The starting design is an 81-residue helical minibinder against RelE, the toxin of a bacterial addiction module.

Target sequence: MRYSVVFTVAAAEDFRQLDGSLKEPVSKQLRKLETAPRLGEHLGNRAGLDLTGYYKLYVAKKSIRIVYRIIDHEILVEVVAIGRREDLTIYQEALKRLKHKNR

Starting binder sequence: SNQLEQELEALKDRVYEEIDEIIIPGFIQVLRLEEAGGDSEARREARENAIKGLEKGLQIHEANKDELRAAKQAVAAARQQ

This is the structural model for those sequences.
Amino acid sequence: MRYSVVFTVAAAEDFRQLDGSLKEPVSKQLRKLETAPRLGEHLGNRAGLDLTGYYKLYVAKKSIRIVYRIIDHEILVEVVAIGRREDLTIYQEALKRLKHKNR
Amino acid sequence: SNQLEQELEALKDRVYEEIDEIIIPGFIQVLRLEEAGGDSEARREARENAIKGLEKGLQIHEANKDELRAAKQAVAAARQQ
């Protein structure tokens, strides 16, 4: 069974911003998700939060983290974030969006 | 020294584990709540809790960054000797 790999708008921008030398290694790992969607580490339940269906995958000697989810009934892998392991910008921006909406 | 380098690697692992175990879960909850939307009291409370969790994780991480920077400086100084 072959999954379709898609990006959120934010993840597509994340990919576009990668250094050129990182795009091929990241793309290669993402293609593996088409036939092995559970290649990454399942996040499951963590810190009292239900993260079922979400996974993380490290690429390029653990320098890049990919966060994705599997939607089995649509045979789909949705990539939600790509970035350097130590870069928190994605998470900070998500926080700002939620705080703005909740006002 | 080899001991300082081992301590630096352990601290880096701890700081990255903190991201994996606290910050990323909070981020995913923010994503899920954005996707779900809604204005019910239960949904507003869930979003508020997600915000607090992610804020706390980021605050903890910022407190640990000084420790990591200091450890990097200690290794660099030891290598000059």
């Amino acid at each position: 069974m072959r999954y379709s790999v898609v990006f959120t708008v934010a993840a597509a921008e994340d990919f576009r911003q990668l250094d050129g030398s990182l795009k091929e290694p990241v793309s290669k790992q993402l293609r593996k998700l088409e036939t092995a969607p559970r290649l990454g580490e399942h996040l499951g339940n963590r810190a009292g939060l239900d993260l079922t269906g979400y996974y993380k995958l490290y690429v390029a000697k653990k320098s890049i983290r990919i966060v994705y989810r599997i939607i089995d009934h649509e045979i789909l892998v949705e990539v939600v974030a790509i970035g350097r392991r130590e870069d928190l910008t994605i998470y900070q921006e998500a926080l700002k969006r939620l705080k703005h909406k909740n006002r | 020294s080899n001991q300082l380098e081992q301590e630096l690697e352990a601290l880096k692992d701890r700081v990255y584990e903190e991201i994996d175990e606290i910050i990323i879960p909070g981020f995913i909850q923010v994503l899920r709540l954005e996707e779900a939307g809604g204005d019910s009291e239960a949904r507003r409370e869930a979003r508020e809790n997600a915000i607090k969790g992610l804020e706390k994780g980021l605050q903890i991480h910022e407190a640990n960054k000084d420790e990591l920077r200091a450890a990097k400086q200690a290794v660099a100084a030891a290598r000059q000797q």

The binder's first helix lies across the target's strands and neighbouring loops. Binder I24, F27, I28 and L31 form a hydrophobic stripe against a surface that includes target V67, V80, A81 and Y91, while binder D20, E21 and E35 pair with target K56, R65, R46 and R69. The second helix runs along the target's C-terminal helix, setting binder I51, L54 and L58 against a face formed by target L88, L95 and L98. All structures and outcomes described here are computed predictions, untested by experiment.

## Variant 1: L54F

L54F is predicted to bind more tightly than the starting design and becomes the current lead. Leucine at this second-helix position reaches only target L95, whereas phenylalanine lies against target Y91, A94, L95 and L98. The broader ring probably covers this hydrophobic face more completely. The first helix adjusts too: binder F27 loses target Y91, and binder E9 and K12 gain salt bridges to target R85 and E86.

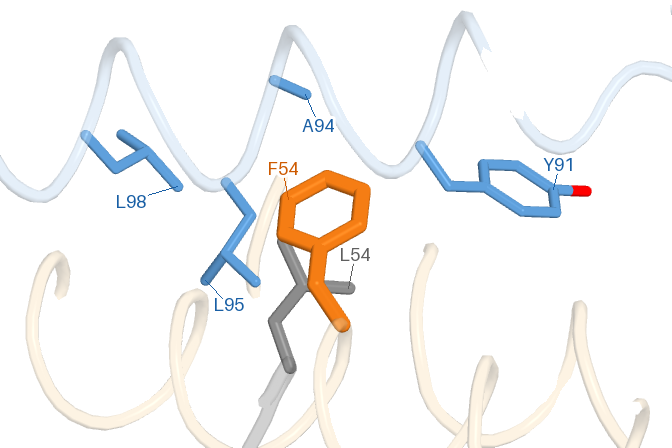
L54F beside target Y91, A94, L95 and L98, with the old side chain in gray, the new one in orange and target residues in blue. Dashes in these pictures mark polar contacts in a single prediction; the text goes by what most predictions agree on, which may be fewer bonds.

## Variant 2: I24M

I24M, in the middle of the first helix, is predicted to bind worse than the current lead. Isoleucine sits lightly among target L43, K56, R65 and V67, and methionine settles against V67 alone. A compact, branched side chain may suit this hollow better than a long, flexible one, so the closer contact need not be a benefit. I24 stays.

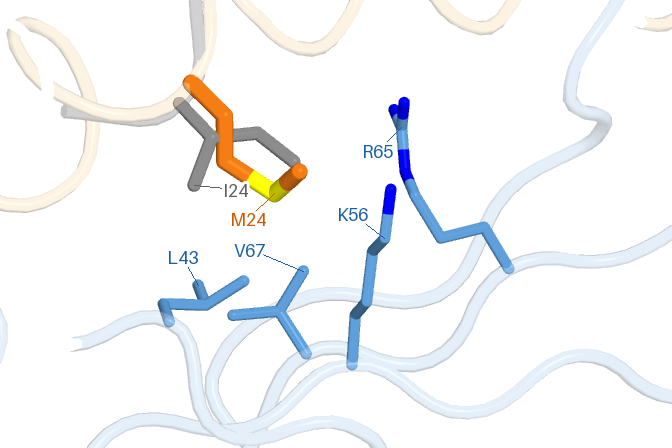
I24M among target L43, K56, R65 and V67.

## Variant 3: L58A

L58A is predicted to be tolerated, with essentially no change in binding. The second-helix leucine rests on target L88, while alanine is too short to keep a stable contact. Binder R47 and I51 also lose contacts near the target's C-terminus. These interactions apparently contribute little, but the mutation offers no gain and is not carried forward.

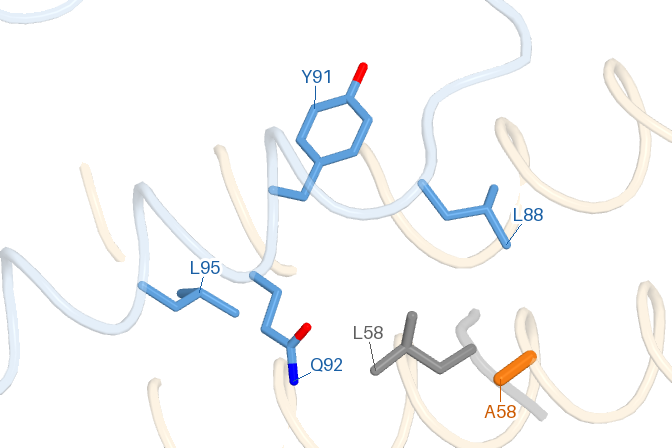
L58A with target L88, Y91, Q92 and L95.

## Variant 4: E55V

With E55V, the design is predicted to bind more weakly. The glutamate does two jobs on the second helix, lying against target L95 and forming a salt bridge with target K99. Valine does neither, and binder I51 also loses its contact with target L95. A long acidic side chain seems well suited to this border between hydrophobic and charged surface, and the current lead keeps it.

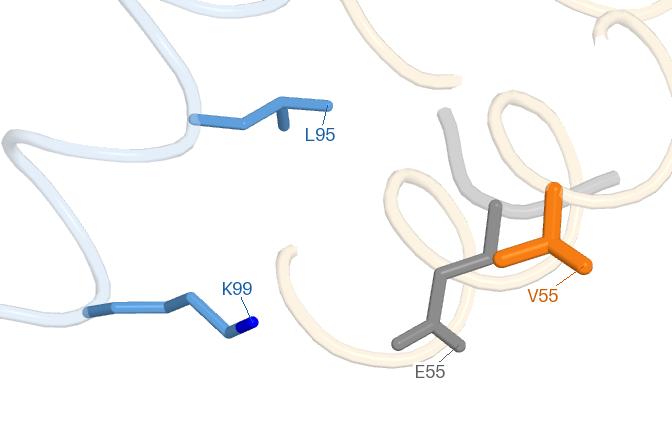
E55V next to target L95 and K99.

## Variant 5: I19L

The first-helix mutation I19L is predicted to be damaging and is set aside. Isoleucine contacts target Y91, whereas leucine meets target L88 instead. The salt bridges from binder E9 and K12 to target R85 and E86 also disappear. Since the two side chains are the same size, the likely cause is the position of the branch, which may alter how this end of the helix sits.

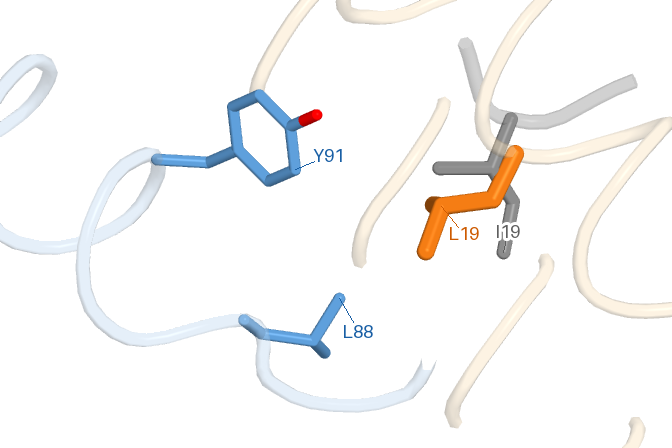
I19L with target L88 and Y91.

## Variant 6: K12E+E17V+I51L

Together, K12E+E17V+I51L are predicted to be strongly damaging. On the first helix, position 12 trades a salt bridge with target E86 for one with target R85. Valine at 17 removes a like-charge approach to target E41, but gives up a salt bridge to target K56 and a hydrogen bond to target Y58, which it now only grazes. On the second helix, I51 spans target L95, L98 and K99, while leucine keeps only L95. Lost polar pairing and reduced packing could both matter, and the cost cannot be assigned to one mutation. None is kept.

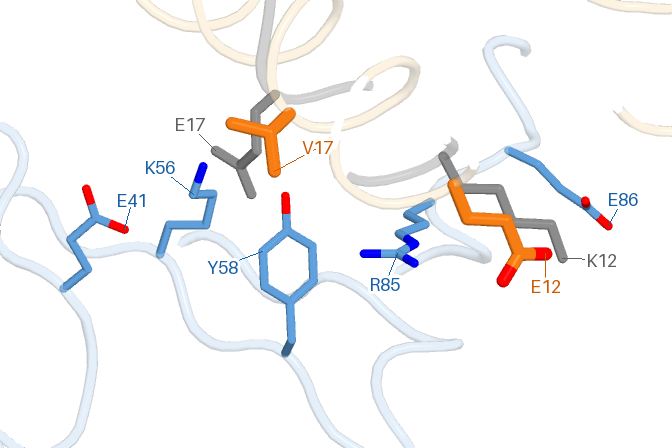
E17V and K12E with target E41, K56, Y58, R85 and E86.

## Variant 7: F27I

F27I is predicted to be advantageous and joins L54F in the current lead. With phenylalanine at binder position 54, the first-helix F27 no longer has a stable contact with the target. Isoleucine does, against target Y91. Nearby, binder I24 closes on target K56 and R65 and binder I19 meets target L88, although binder E9 and D20 each lose a salt bridge. The smaller side chain may let the helix seat more closely beside binder F54.

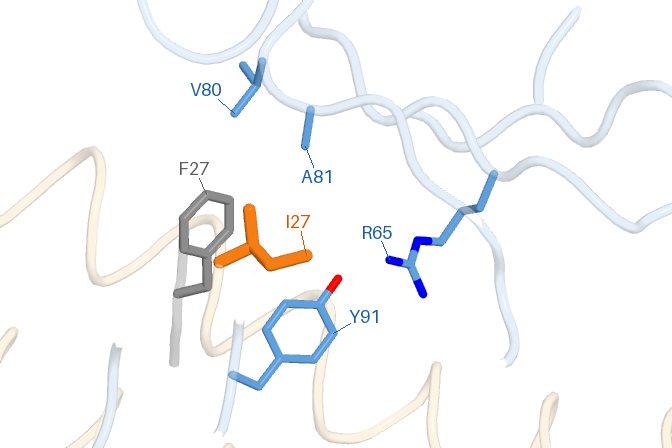
F27I with target R65, V80, A81 and Y91.

## Variant 8: Y16R+N49S+I51M

The combination Y16R+N49S+I51M is predicted to bind far worse and is dropped. In the current lead, binder Y16 lies against target R85 and E86, binder N49 touches target L49, and binder I51 rests on target L95, L98 and K99. The variant cannot be placed reliably on the target, so its new contacts are unknown. An arginine near target R85 could be repelled, but any of the three mutations may contribute.

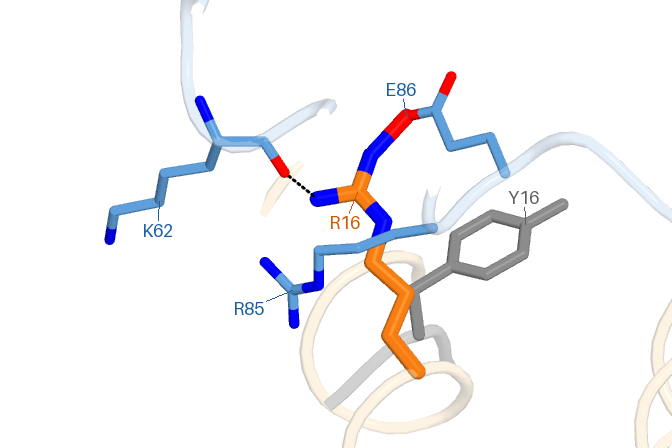
Y16R with target K62, R85 and E86.

## Variant 9: I24S

Weaker binding is predicted for I24S, leaving the current lead unchanged. By now the isoleucine fits against target K56, R65 and V67, whereas serine merely brushes target Y91. Binder I28 and L31 also lose contact with target V67 and Y54, respectively. A small polar side chain probably leaves the hollow underfilled and loosens the hydrophobic stripe.

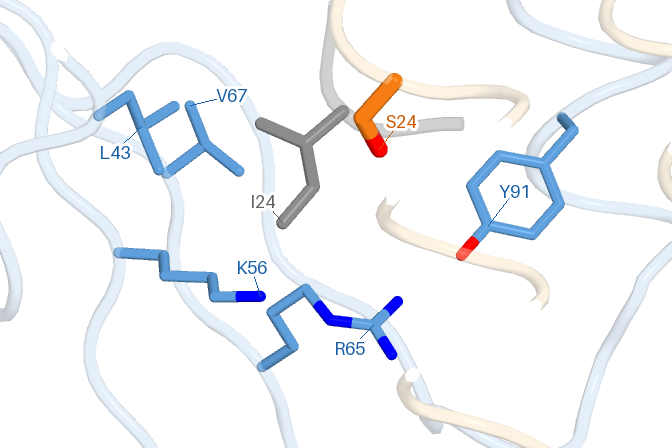
I24S among target L43, K56, R65, V67 and Y91.

## Variant 10: I24W

I24W is predicted to bind much more weakly than the current lead. Tryptophan leaves target K56 and R65, reaches target L43, V67, V80 and A81, and hydrogen bonds to target Y91. However, binder D20 loses its hydrogen bond to target Y58, and binder I27 comes off target Y91. The bulky ring plausibly makes its contacts at its neighbours' expense. Taken with the methionine and serine results, this suggests a site that is selective for size and shape, and isoleucine is retained.

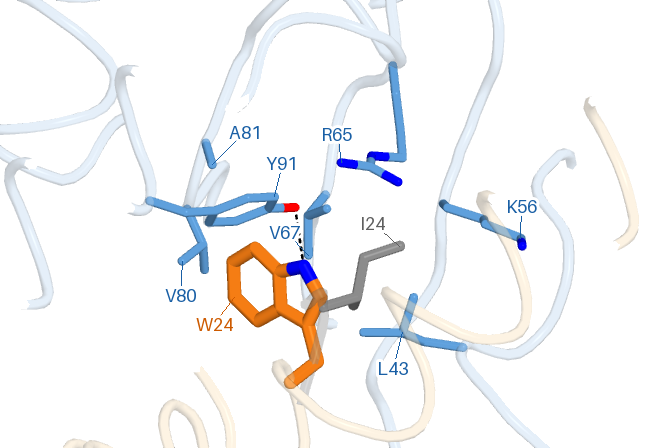
I24W with target L43, K56, R65, V67, V80, A81 and Y91.

## Variant 11: E21D

Shortening a first-helix acid through E21D is predicted to be damaging. Both side chains touch target R46 and form a salt bridge with it, and aspartate even avoids the like charge of target E41, so the local contacts do not explain the result. Elsewhere, binder I28 loses target V67 and binder N49 loses target L49, which may reflect a small shift of the binder. E21 remains.

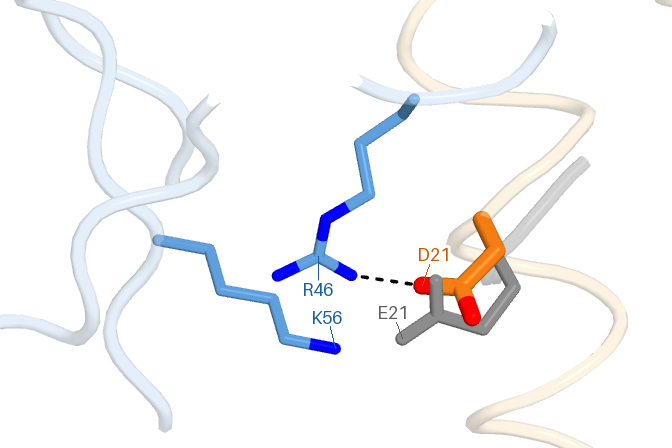
E21D near target R46 and K56.

## Variant 12: Q29W

Q29W is predicted to bind better and is carried forward. Both residues at this first-helix position lie against L49 in a target loop, but tryptophan offers it a larger nonpolar surface, which may account for the gain. Changes elsewhere are mixed: binder D20 regains its salt bridge with target K56, and binder I24 and P25 add packing, while binder I28 and L31 lose some.

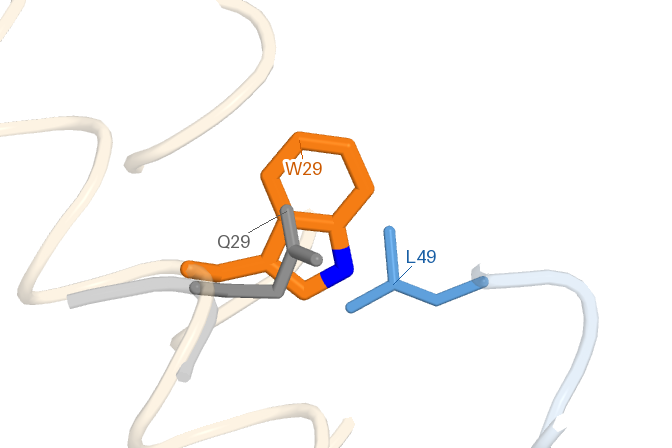
Q29W beside target L49.

## Variant 13: E17D+I22Y+W29S

E17D+I22Y+W29S is predicted to bind more tightly, and this variant becomes the current lead. All three positions are on the first helix. E17 pairs with target K56 but sits close to the acidic target E41, whereas aspartate forms salt bridges with target K62 and R85. Tyrosine at 22 rests on target A47, which isoleucine hardly reaches. Serine at 29 gives up most of the contact with target L49, so tryptophan is not essential in this setting. Better charge matching is a plausible contributor, but the gain belongs to the set as a whole.

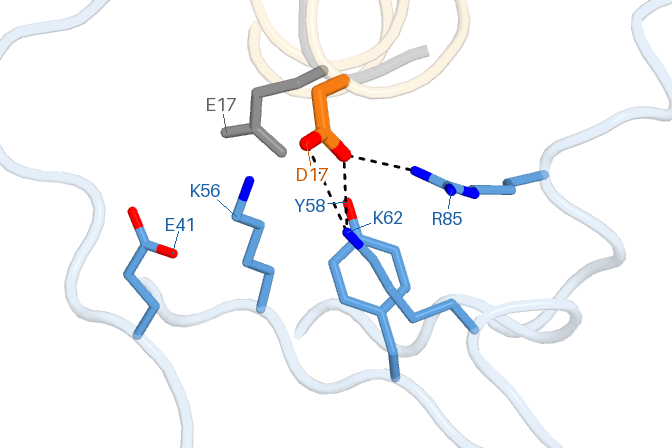
E17D with target E41, K56, Y58, K62 and R85.

## Variant 14: R32I

Predicted binding is about the same with R32I, and the mutation is not adopted. The arginine, late in the first helix, hydrogen bonds to the backbone of target D50. Isoleucine loses that bond and only skims target Y54. A hydrogen bond at the edge of an interface competes with water, which may be why this one seems dispensable.

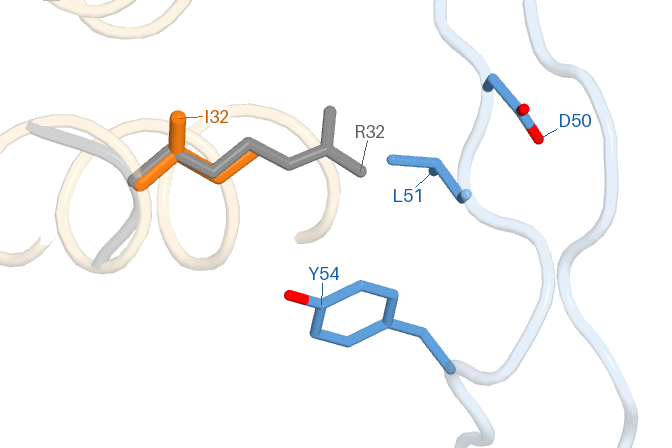
R32I with target D50, L51 and Y54.

## Variant 15: L31H

L31H is predicted to be tolerated, without improving on the current lead. Leucine, at the end of the hydrophobic stripe, contacts target V80. Histidine keeps that contact, adds packing against target Y54 and R69, and hydrogen bonds to target Y54 and E78. The cost of taking a polar ring out of water may offset these additions. L31 is kept.

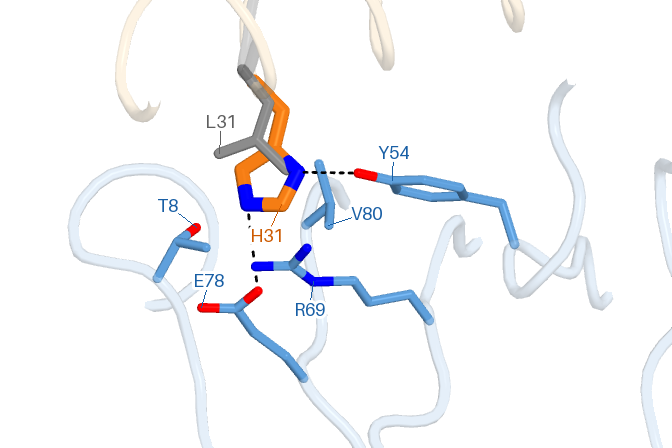
L31H with target T8, Y54, R69, E78 and V80.

## Variant 16: Y22L

Y22L is predicted to be neutral, so tyrosine stays. The ring lies on A47 in a target loop, while leucine makes no lasting contact with the target. This suggests that packing on target A47 is not the main source of the gain predicted for E17D+I22Y+W29S.

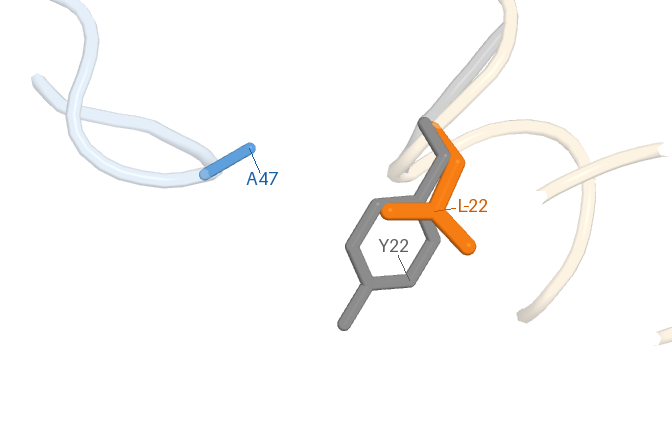
Y22L beside target A47.

## The final design and what the target favors

The best design overall is variant 13, which carries E17D+I22Y+F27I+Q29S+L54F relative to the start. It is predicted to bind far better than the starting design, and its interface is modelled with confidence.

Final binder sequence: SNQLEQELEALKDRVYDEIDEYIIPGIISVLRLEEAGGDSEARREARENAIKGFEKGLQIHEANKDELRAAKQAVAAARQQ

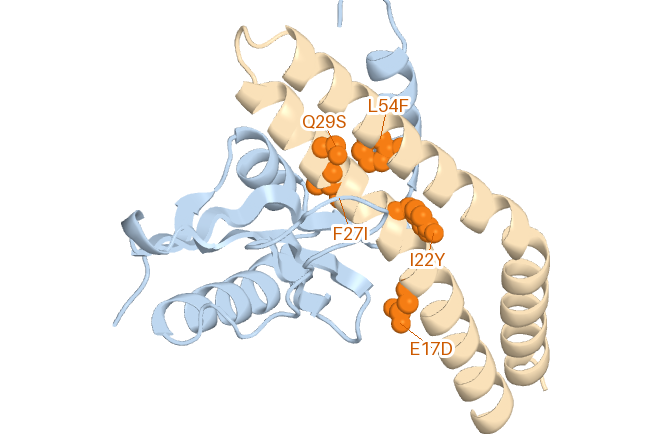
The final complex, with the target in pale blue, the binder in pale orange and side chains that differ from the start as orange spheres.

The predictions favor a closely fitted hydrophobic core. Phenylalanine at binder position 54 covers the target helix from Y91 to L98, with binder I51 alongside it. On the first helix, isoleucine is preferred over the alternatives tried at 19, 24 and 27, facing target L88, Y91 and the hollow around V67.

Around that core, the predictions favor acidic side chains that reach the target's basic residues. Binder E21 pairs with target R46 and binder E55 with target K99, and glutamate is preferred to the replacement tried at each. Binder D17, D20 and E35 extend the pattern, although their individual contributions are not isolated. Binder positions 22, 31, 32 and 58 each accept a substitution with little predicted effect, and position 29 appears in improved designs as both a large and a small residue.

The changes to avoid, by these predictions, are a small polar, flexible or bulky residue at binder position 24, leucine at 19, a shorter acid at 21 and loss of the acid at 55. Binder Y16 and I51 also call for caution, since they change only within combinations predicted to be strongly damaging. Extra contacts at one side chain do not by themselves predict tighter binding, particularly when its neighbours lose theirs.